# Recognizing the surface of HypC with a minibinder

A protein surface built from strands and loops poses a mixed chemical problem. Its nonpolar side chains can be shielded from water, but the charged groups and exposed backbone among them need new partners if they are buried too. The bacterial hydrogenase assembly chaperone HypC/HupF, the target here, presents such a surface.

Target sequence: MCLAVPGKIIKIKDETKIAEVDFGSVVRKASLRLLPDAKVGDWVLVHAGFAIQVLHEQDAMETLKLLEELAQCEPE

The starting design is a helical minibinder of 89 residues: SSEAEKIAKDLKKNPAFRKVLEEFANDLELIEKYSEKAEKYARSYEKGSDEYDMEDMTDEEVAALALLAIGADMSPEEVRKFAKKLLNQ

Computed backbone of the complex, before any changes:
């Protein structure tokens, strides 16, 4: 199971630095407290609700492609 | 791992993350305490319960849980050594 998933920031609550992050089929909340320069429209790697890295769009797309390929080999 | 090190090196610039590295490098019991909390938060997050716990966390709590997420396949002793390694770079 891959624990870190790229998603695109679509909204930020400035007071708490909680973002709504679009992972494609679902939007989830994630904390941006570690990434002060992250903005709406940026791609971020999210692990367990924490954004831990800002990704370039190309890297996010490559990671998403790998995750889709791994999903075809579903684990138990 | 190489990817975990790369992410953590970038996060060293964050003051709360750096402080957590220093604390974890010197306090295995603190790592163990946060590991239990990290498991509870990850389980809650997977169930869709993510909003209110994040709002109440301090910056240091967020940094500690993020470090443990980065090192999710490491034992507490491996996390301690990882933190020491990052501080010496």
């Amino acid at each position: 199971m891959c624990l870190a998933v790229p998603g695109k920031i679509i909204k930020i609550k400035d007071e708490t630095k909680i973002a709504e992050v679009d992972f494609g089929s679902v939007v989830r909340k994630a904390s941006l407290r570690l990434l002060p320069d992250a903005k709406v429209g940026d791609w971020v790697l999210v692990h367990a609700g924490f954004a831990i890295q800002v990704l370039h769009e190309q890297d996010a797309m490559e990671t998403l492609k790998l995750l889709e390929e791994l999903a075809q080999c579903e684990p138990e | 791992s190489s990817e975990a090190e790369k992410i953590a090196k970038d996060l060293k610039k964050n003051p709360a993350f750096r402080k957590v590295l220093e604390e974890f490098a010197n306090d295995l019991e603190l790592i163990e305490k946060y590991s239990e909390k990290a498991e509870k938060y990850a389980r809650s997050y997977e169930k869709g319960s993510d909003e209110y716990d994040m709002e109440d966390m301090t910056d240091e709590e967020v940094a500690a849980l993020a470090l443990l997420a980065i090192g999710a396949d490491m034992s507490p002793e491996e996390v301690r050594k990882f933190a020491k390694k990052l501080l010496n770079q």

None of these binders has been made or assayed, and all structures and binding effects are predictions. Each variant carries edits chosen by a script and is compared with the parent sequence, meaning the best design up to that point.

## The binder's central loop and its flanking helices

The first variant, M54P, is predicted to bind more weakly. The binder's Met54, in the loop between helices 3 and 4, lies against target residues Ile18, Lys29, Ala30 and Ser31. Proline keeps Ile18 and Ser31 and adds a backbone hydrogen bond to the target's Arg33, but gives up Lys29 and Ala30. Its compact ring, which also constrains the backbone, probably follows these strands less well than flexible methionine.

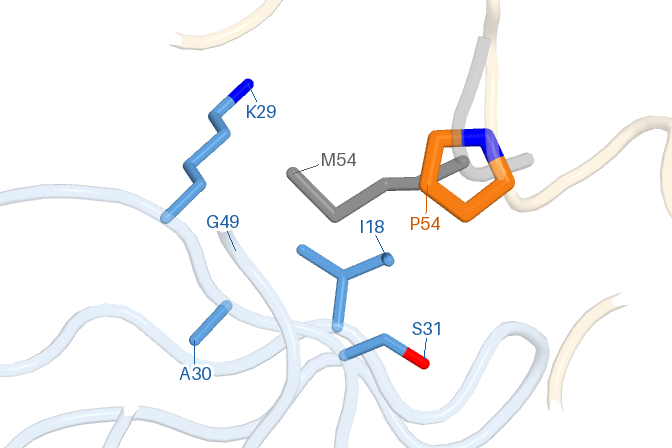
M54P beside target residues Ile18, Lys29, Ala30 and Ser31, with the old side chain in gray, the new one in orange and the target in blue. Here and below, any dashes link polar atoms that lie close in one sampled model; the discussion ignores those that don't recur across predictions.

With E3A, D50E and A72M together, predicted binding is reduced. Binder positions 3 and 50 have no steady partner before or after. At loop position 72, alanine only grazes the target's His47, whereas methionine rests against its Cys2. These contacts do not explain the decline.

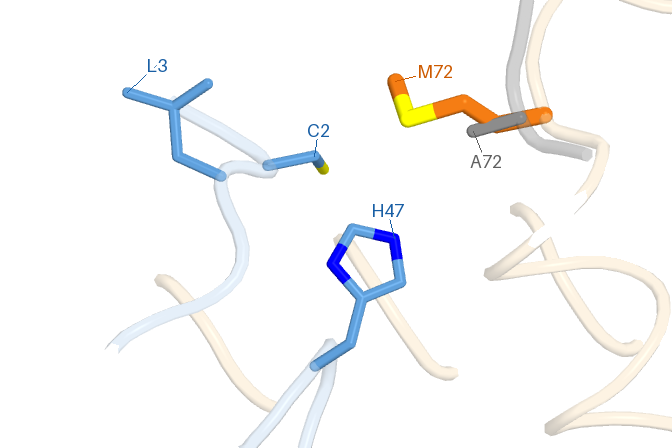
A72M near target residues Cys2, Leu3 and His47.

A variant combining I7V, Y45D and M57I is far less likely to bind, by the model, and cannot be placed reliably on the target. In the parent sequence, Ile7 of helix 1 touches the target's Ile52, and the loop backbone at Met57 hydrogen-bonds to the target's Arg33. Tyr45 of helix 3 lies against target residues Arg28, Ala48 and Gly49, with hydrogen bonds to Arg28 and Lys29. Exchanging that ring for a small charged group is a plausible cause, though the edits are not separated.

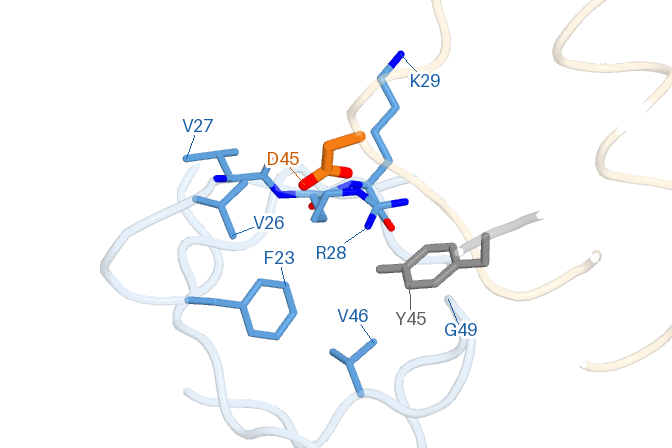
Y45D, laid onto the parent's pose, with target residues including Arg28, Lys29 and Gly49.

Predicted binding is much weaker for N14D, E51S and D59E, again without a dependable pose. The binder's Asn14, in a loop, originally skims the target's Arg33 and Leu34. Its Glu51 and Asp59 form salt bridges with the target's Lys29 and Arg33, respectively. Serine removes the charge from the first pairing, and the longer glutamate may misalign the second, but a new charge at position 14 could also be responsible.

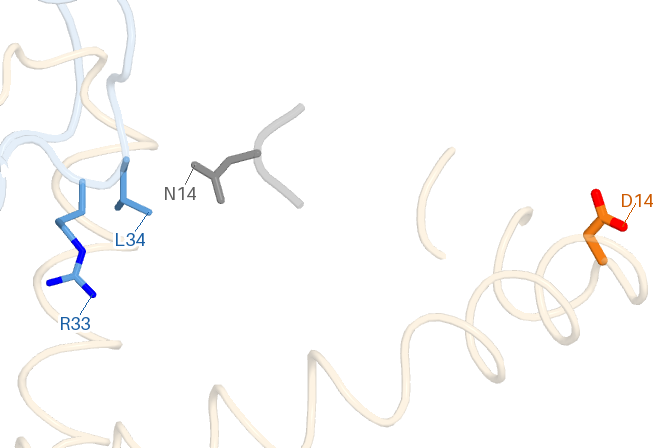
N14D, superimposed on the parent's pose, beside the target's Arg33 and Leu34.

The edits E3R, D50E and D59S give weaker predicted binding. The binder's new Arg3 brushes the target's Leu45, and its Glu50 gains a salt bridge to the target's Lys29. On helix 4, however, Ser59 hardly reaches the target's Arg33, which aspartate holds by charge. The new ion pair may be worth less than the lost one.

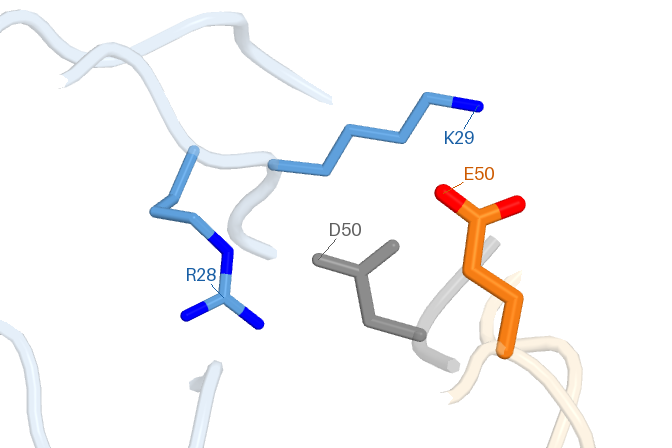
D50E with the target's Arg28 and Lys29.

K47A leaves predicted binding essentially unchanged. Neither lysine nor alanine at this position on the binder's helix 3 makes lasting contact with the target, which likely explains the indifference. The edit is not kept.

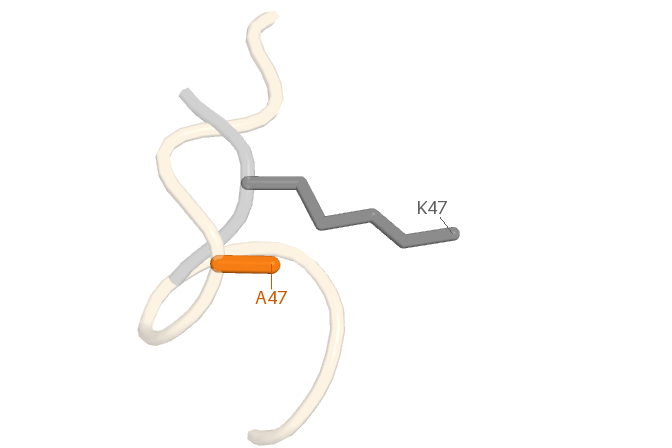
K47A, with no target residue near enough to be drawn.

## Around the target's Leu34 and Pro36

The variant with K6Y, N14Y and A69Q is predicted to bind more weakly. The binder's Tyr6 just reaches the target's Gln53, its Tyr14 settles on the target's Pro36, and its Glu46 picks up the target's Cys2. On helix 4, Gln69 spreads over target residues His47, Ala48 and Phe50 but lacks the backbone hydrogen bond that Ala69 makes to His47. The added contact may fail to repay that loss, although no single edit can be blamed.

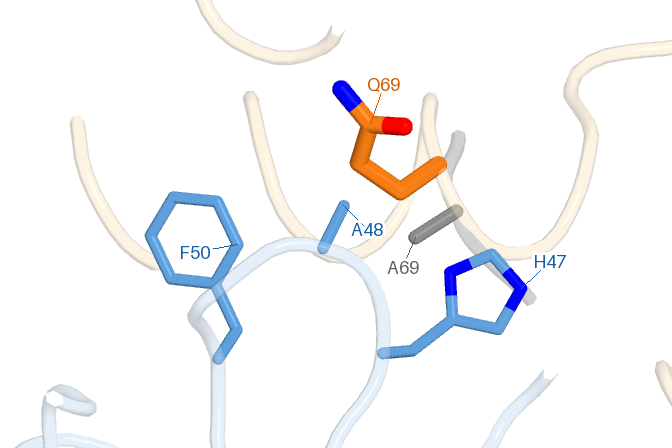
A69Q against target residues His47, Ala48 and Phe50.

A63V on its own greatly reduces predicted binding. Both alanine and valine at this helix 4 position make only glancing contact with the target's Leu34. Elsewhere, the binder's Ala66 gains Leu34 while its Met54 loses the target's Ala30. The local contacts do not account for so large an effect; branched valine, less suited to a helix than alanine, may disturb how helix 4 sits.

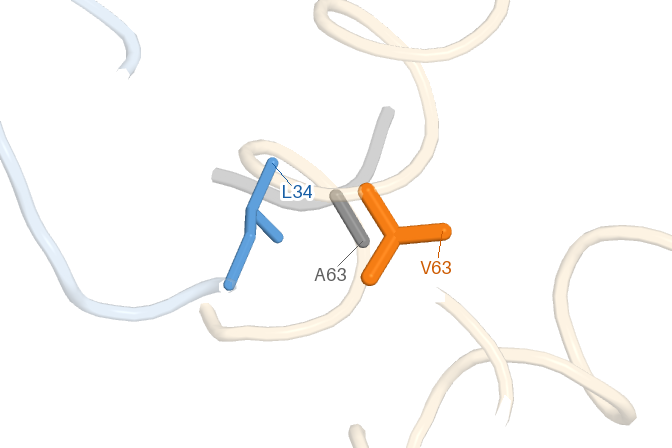
A63V next to the target's Leu34.

With N14I, predicted binding is stronger. Where asparagine scarcely meets the target's Arg33 and Leu34, isoleucine fits against Leu34 and Pro36, and the binder's Glu46 also gains the target's Cys2. Leucine and proline side chains offer an amide no hydrogen bonds, so a hydrocarbon is probably the better match. This variant replaces the starting design as the parent sequence.

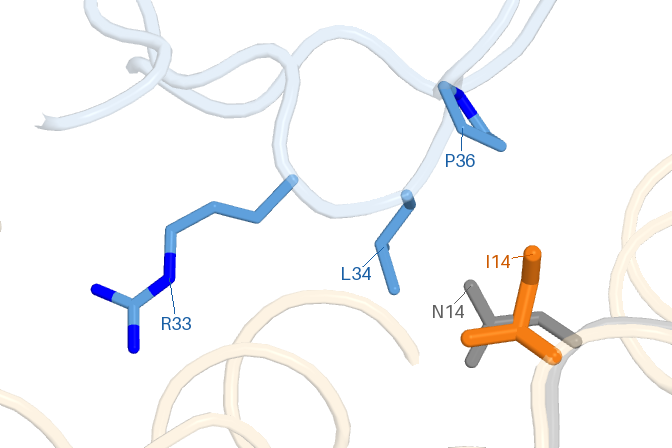
N14I with target residues Arg33, Leu34 and Pro36.

Adding I14V, D53S and M54P makes the design less likely to bind, by the model. The binder's Val14 keeps the target's Leu34 but loses its Pro36, position 53 stays out of contact, and the binder's Ile7 gains the target's Gln53. Pro54 exchanges the target's Ala30 for its Ile18. Since M54P is already unfavorable alone, proline is the natural suspect.

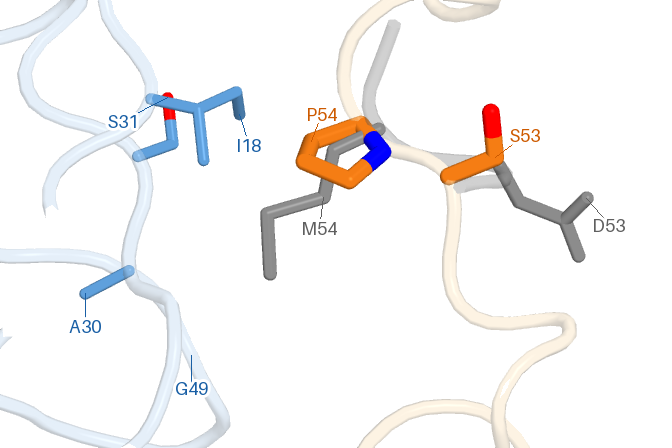
M54P and D53S near target residues Ile18, Ala30 and Ser31.

When I14V is made alone, predicted binding stays about the same. Valine again touches the target's Leu34 without reaching Pro36, and the backbone of the binder's Thr58 gains a hydrogen bond to the target's Arg33. This suggests that covering Leu34 is the main contribution of position 14, and that the preceding decline comes from the other edits. The parent sequence retains Ile14.

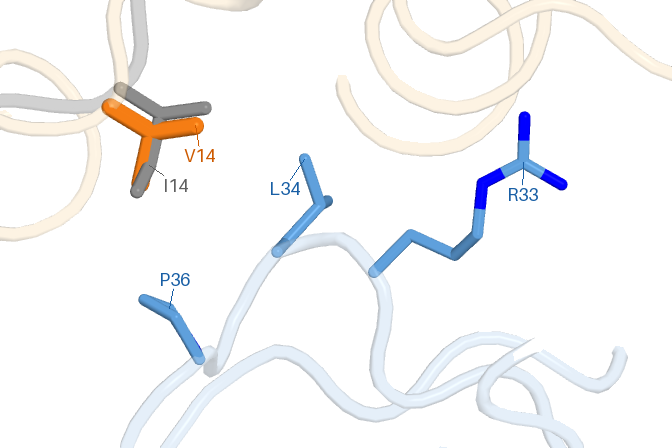
I14V beside the target's Arg33, Leu34 and Pro36.

## The target's turn and strand from His47 to Gln53

L65D is predicted to bind much more weakly. Aspartate on helix 4 still lies against the target's Phe50, as leucine does, but a carboxylate there presumably sheds water without finding a compensating partner. The disturbance spreads: binder residues Leu11, Tyr41 and Glu46 lose their contacts with the target's Leu34, Phe50 and Cys2, respectively.

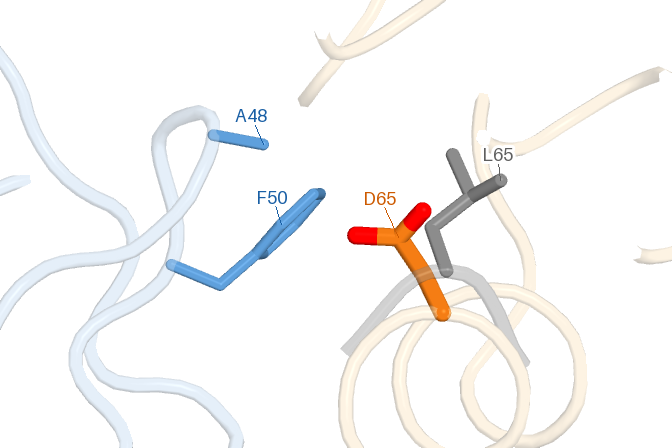
L65D with the target's Ala48 and Phe50.

For Y45Q, E46Y and A69S, predicted binding is sharply reduced, and no trustworthy arrangement of the complex emerges. All three replace interface residues: Tyr45 lies on the target's Arg28, Ala48 and Gly49, Glu46 on its Cys2, and Ala69 on its His47. Glutamine can form hydrogen bonds but lacks tyrosine's broad ring, which may be part of the cost.

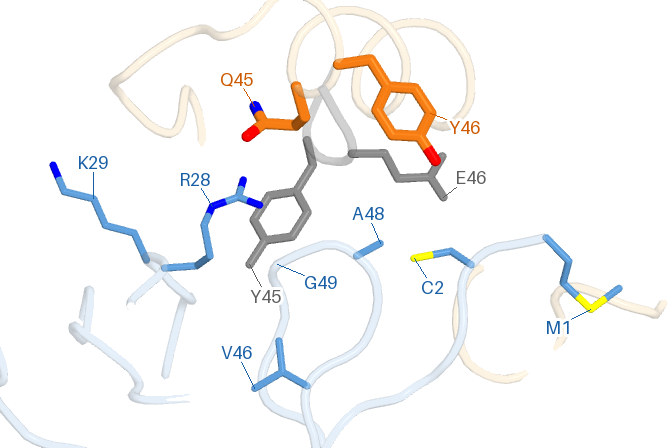
Y45Q and E46Y, laid onto the parent's pose, with target residues including Cys2, Arg28, Lys29 and Ala48.

The alanine edits Y45A, E51A and V62A make binding far less likely, by the model, and leave the pose uncertain. Besides the Tyr45 ring, the binder gives up Glu51, now only in light contact with the target's Lys29, and Val62, which rests on the target's Arg33 and Phe50. Every variant that replaces Tyr45 thus loses a reliable pose. That points to an anchoring role, although the tyrosine is never edited alone.

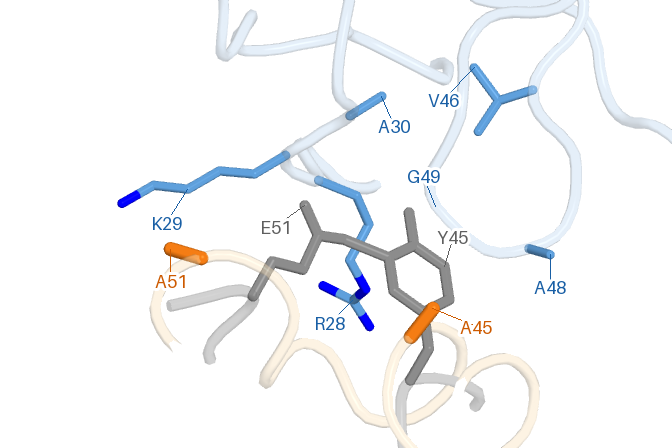
Y45A and E51A with target residues including Arg28, Lys29, Ala48 and Gly49.

Predicted binding is weaker with L11H, V62A and L65M. His11 on helix 1 keeps leucine's contact with the target's Leu34 and also meets its Ile52, hydrogen-bonding to that backbone. The binder's Met65 stays on the target's Phe50, while its Ala62 retains only the target's Arg33. Thinner cover on Phe50, or the burial of polar histidine, may outweigh the gains, which also include the binder's Ile7 and Ala66 reaching the target's Gln53 and Leu34.

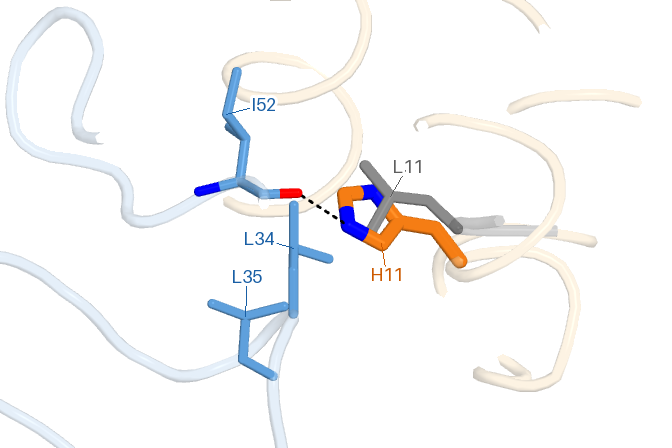
L11H among target residues Leu34, Leu35 and Ile52.

The variant carrying K6R, S35A and A38Y is predicted to bind more tightly. The binder's Arg6 only brushes the target's Gln53, and position 35 remains out of contact. Tyr38 on helix 3 reaches the target's Ala48, which alanine does not. The binder's Tyr41 now also lies against Ala48 and hydrogen-bonds to its backbone, while the backbone of its Thr58 bonds to the target's Arg33. Fuller enclosure of the turn is a likely reason, though Ala35 could also help by favoring the helix. All three edits enter the parent sequence.

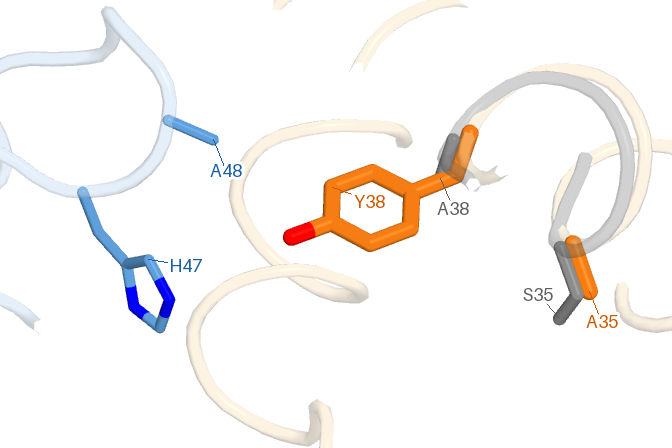
A38Y and S35A with the target's His47 and Ala48.

I7M reduces predicted binding. Isoleucine on helix 1 contacts the target's Ile52 and Gln53, whereas methionine contacts Ile52 and Leu45. The binder's Leu11 gains Ile52 too, but its Glu46 loses the target's Cys2. This exchange offers no clear explanation, though flexible methionine may cost more to hold in place. The edit is dropped.

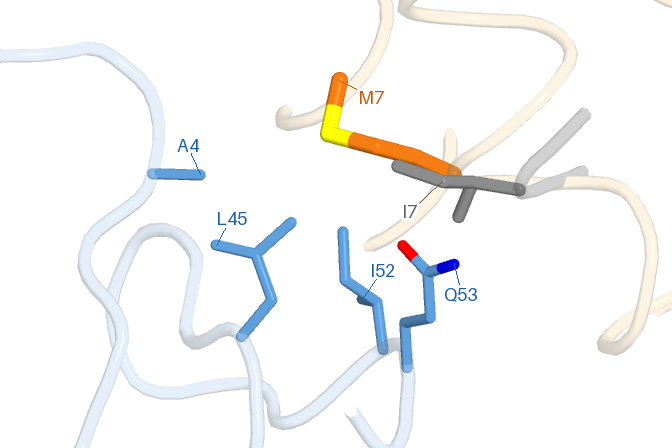
I7M near target residues Leu45, Ile52 and Gln53.

## The interface as a whole

The best design carries K6R, N14I, S35A and A38Y. It has a confidently modelled interface and is predicted to bind much more tightly than the starting design.

Final sequence: SSEAERIAKDLKKIPAFRKVLEEFANDLELIEKYAEKYEKYARSYEKGSDEYDMEDMTDEEVAALALLAIGADMSPEEVRKFAKKLLNQ

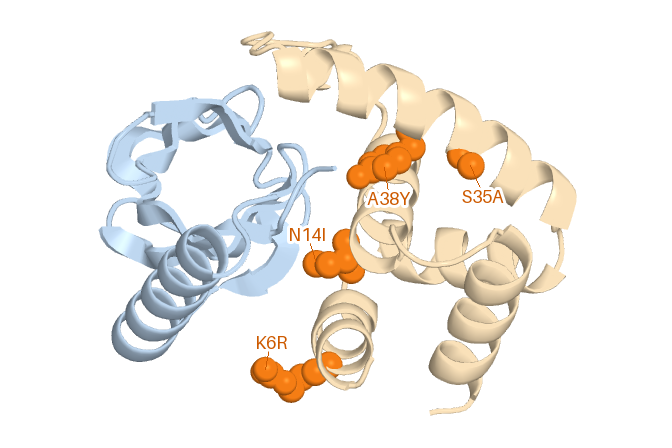
The final complex, with the target in pale blue, the binder in pale orange and the side chains that differ from the start as orange spheres.

The predictions favor nonpolar cover for the target's nonpolar residues. Binder residues Val62, Leu65 and Ala66 gather on the target's Phe50, and Ile7 and Ile70 on its Ile52. At binder position 14, isoleucine or valine suits the target's Leu34. Around the target's Ala48, the favored arrangement is aromatic: the binder's Tyr45 is the apparent anchor, joined by Tyr41 and Tyr38, although the benefit of Tyr38 is seen only alongside other edits.

Polar contacts border this core. The binder's acidic Glu55 and Asp59 pair with the target's Lys13 and Arg33, and its backbone hydrogen-bonds to the target's Arg28, Arg33 and His47.

Single edits argue strongly against aspartate at binder position 65 and valine at 63, and also against proline at 54 and methionine at 7. Combined edits suggest, less directly, keeping Tyr45, Asp59, Val62 and the small Ala69. Overall, the predictions favor extending nonpolar contact while leaving these side chains and the backbone hydrogen bonds in place.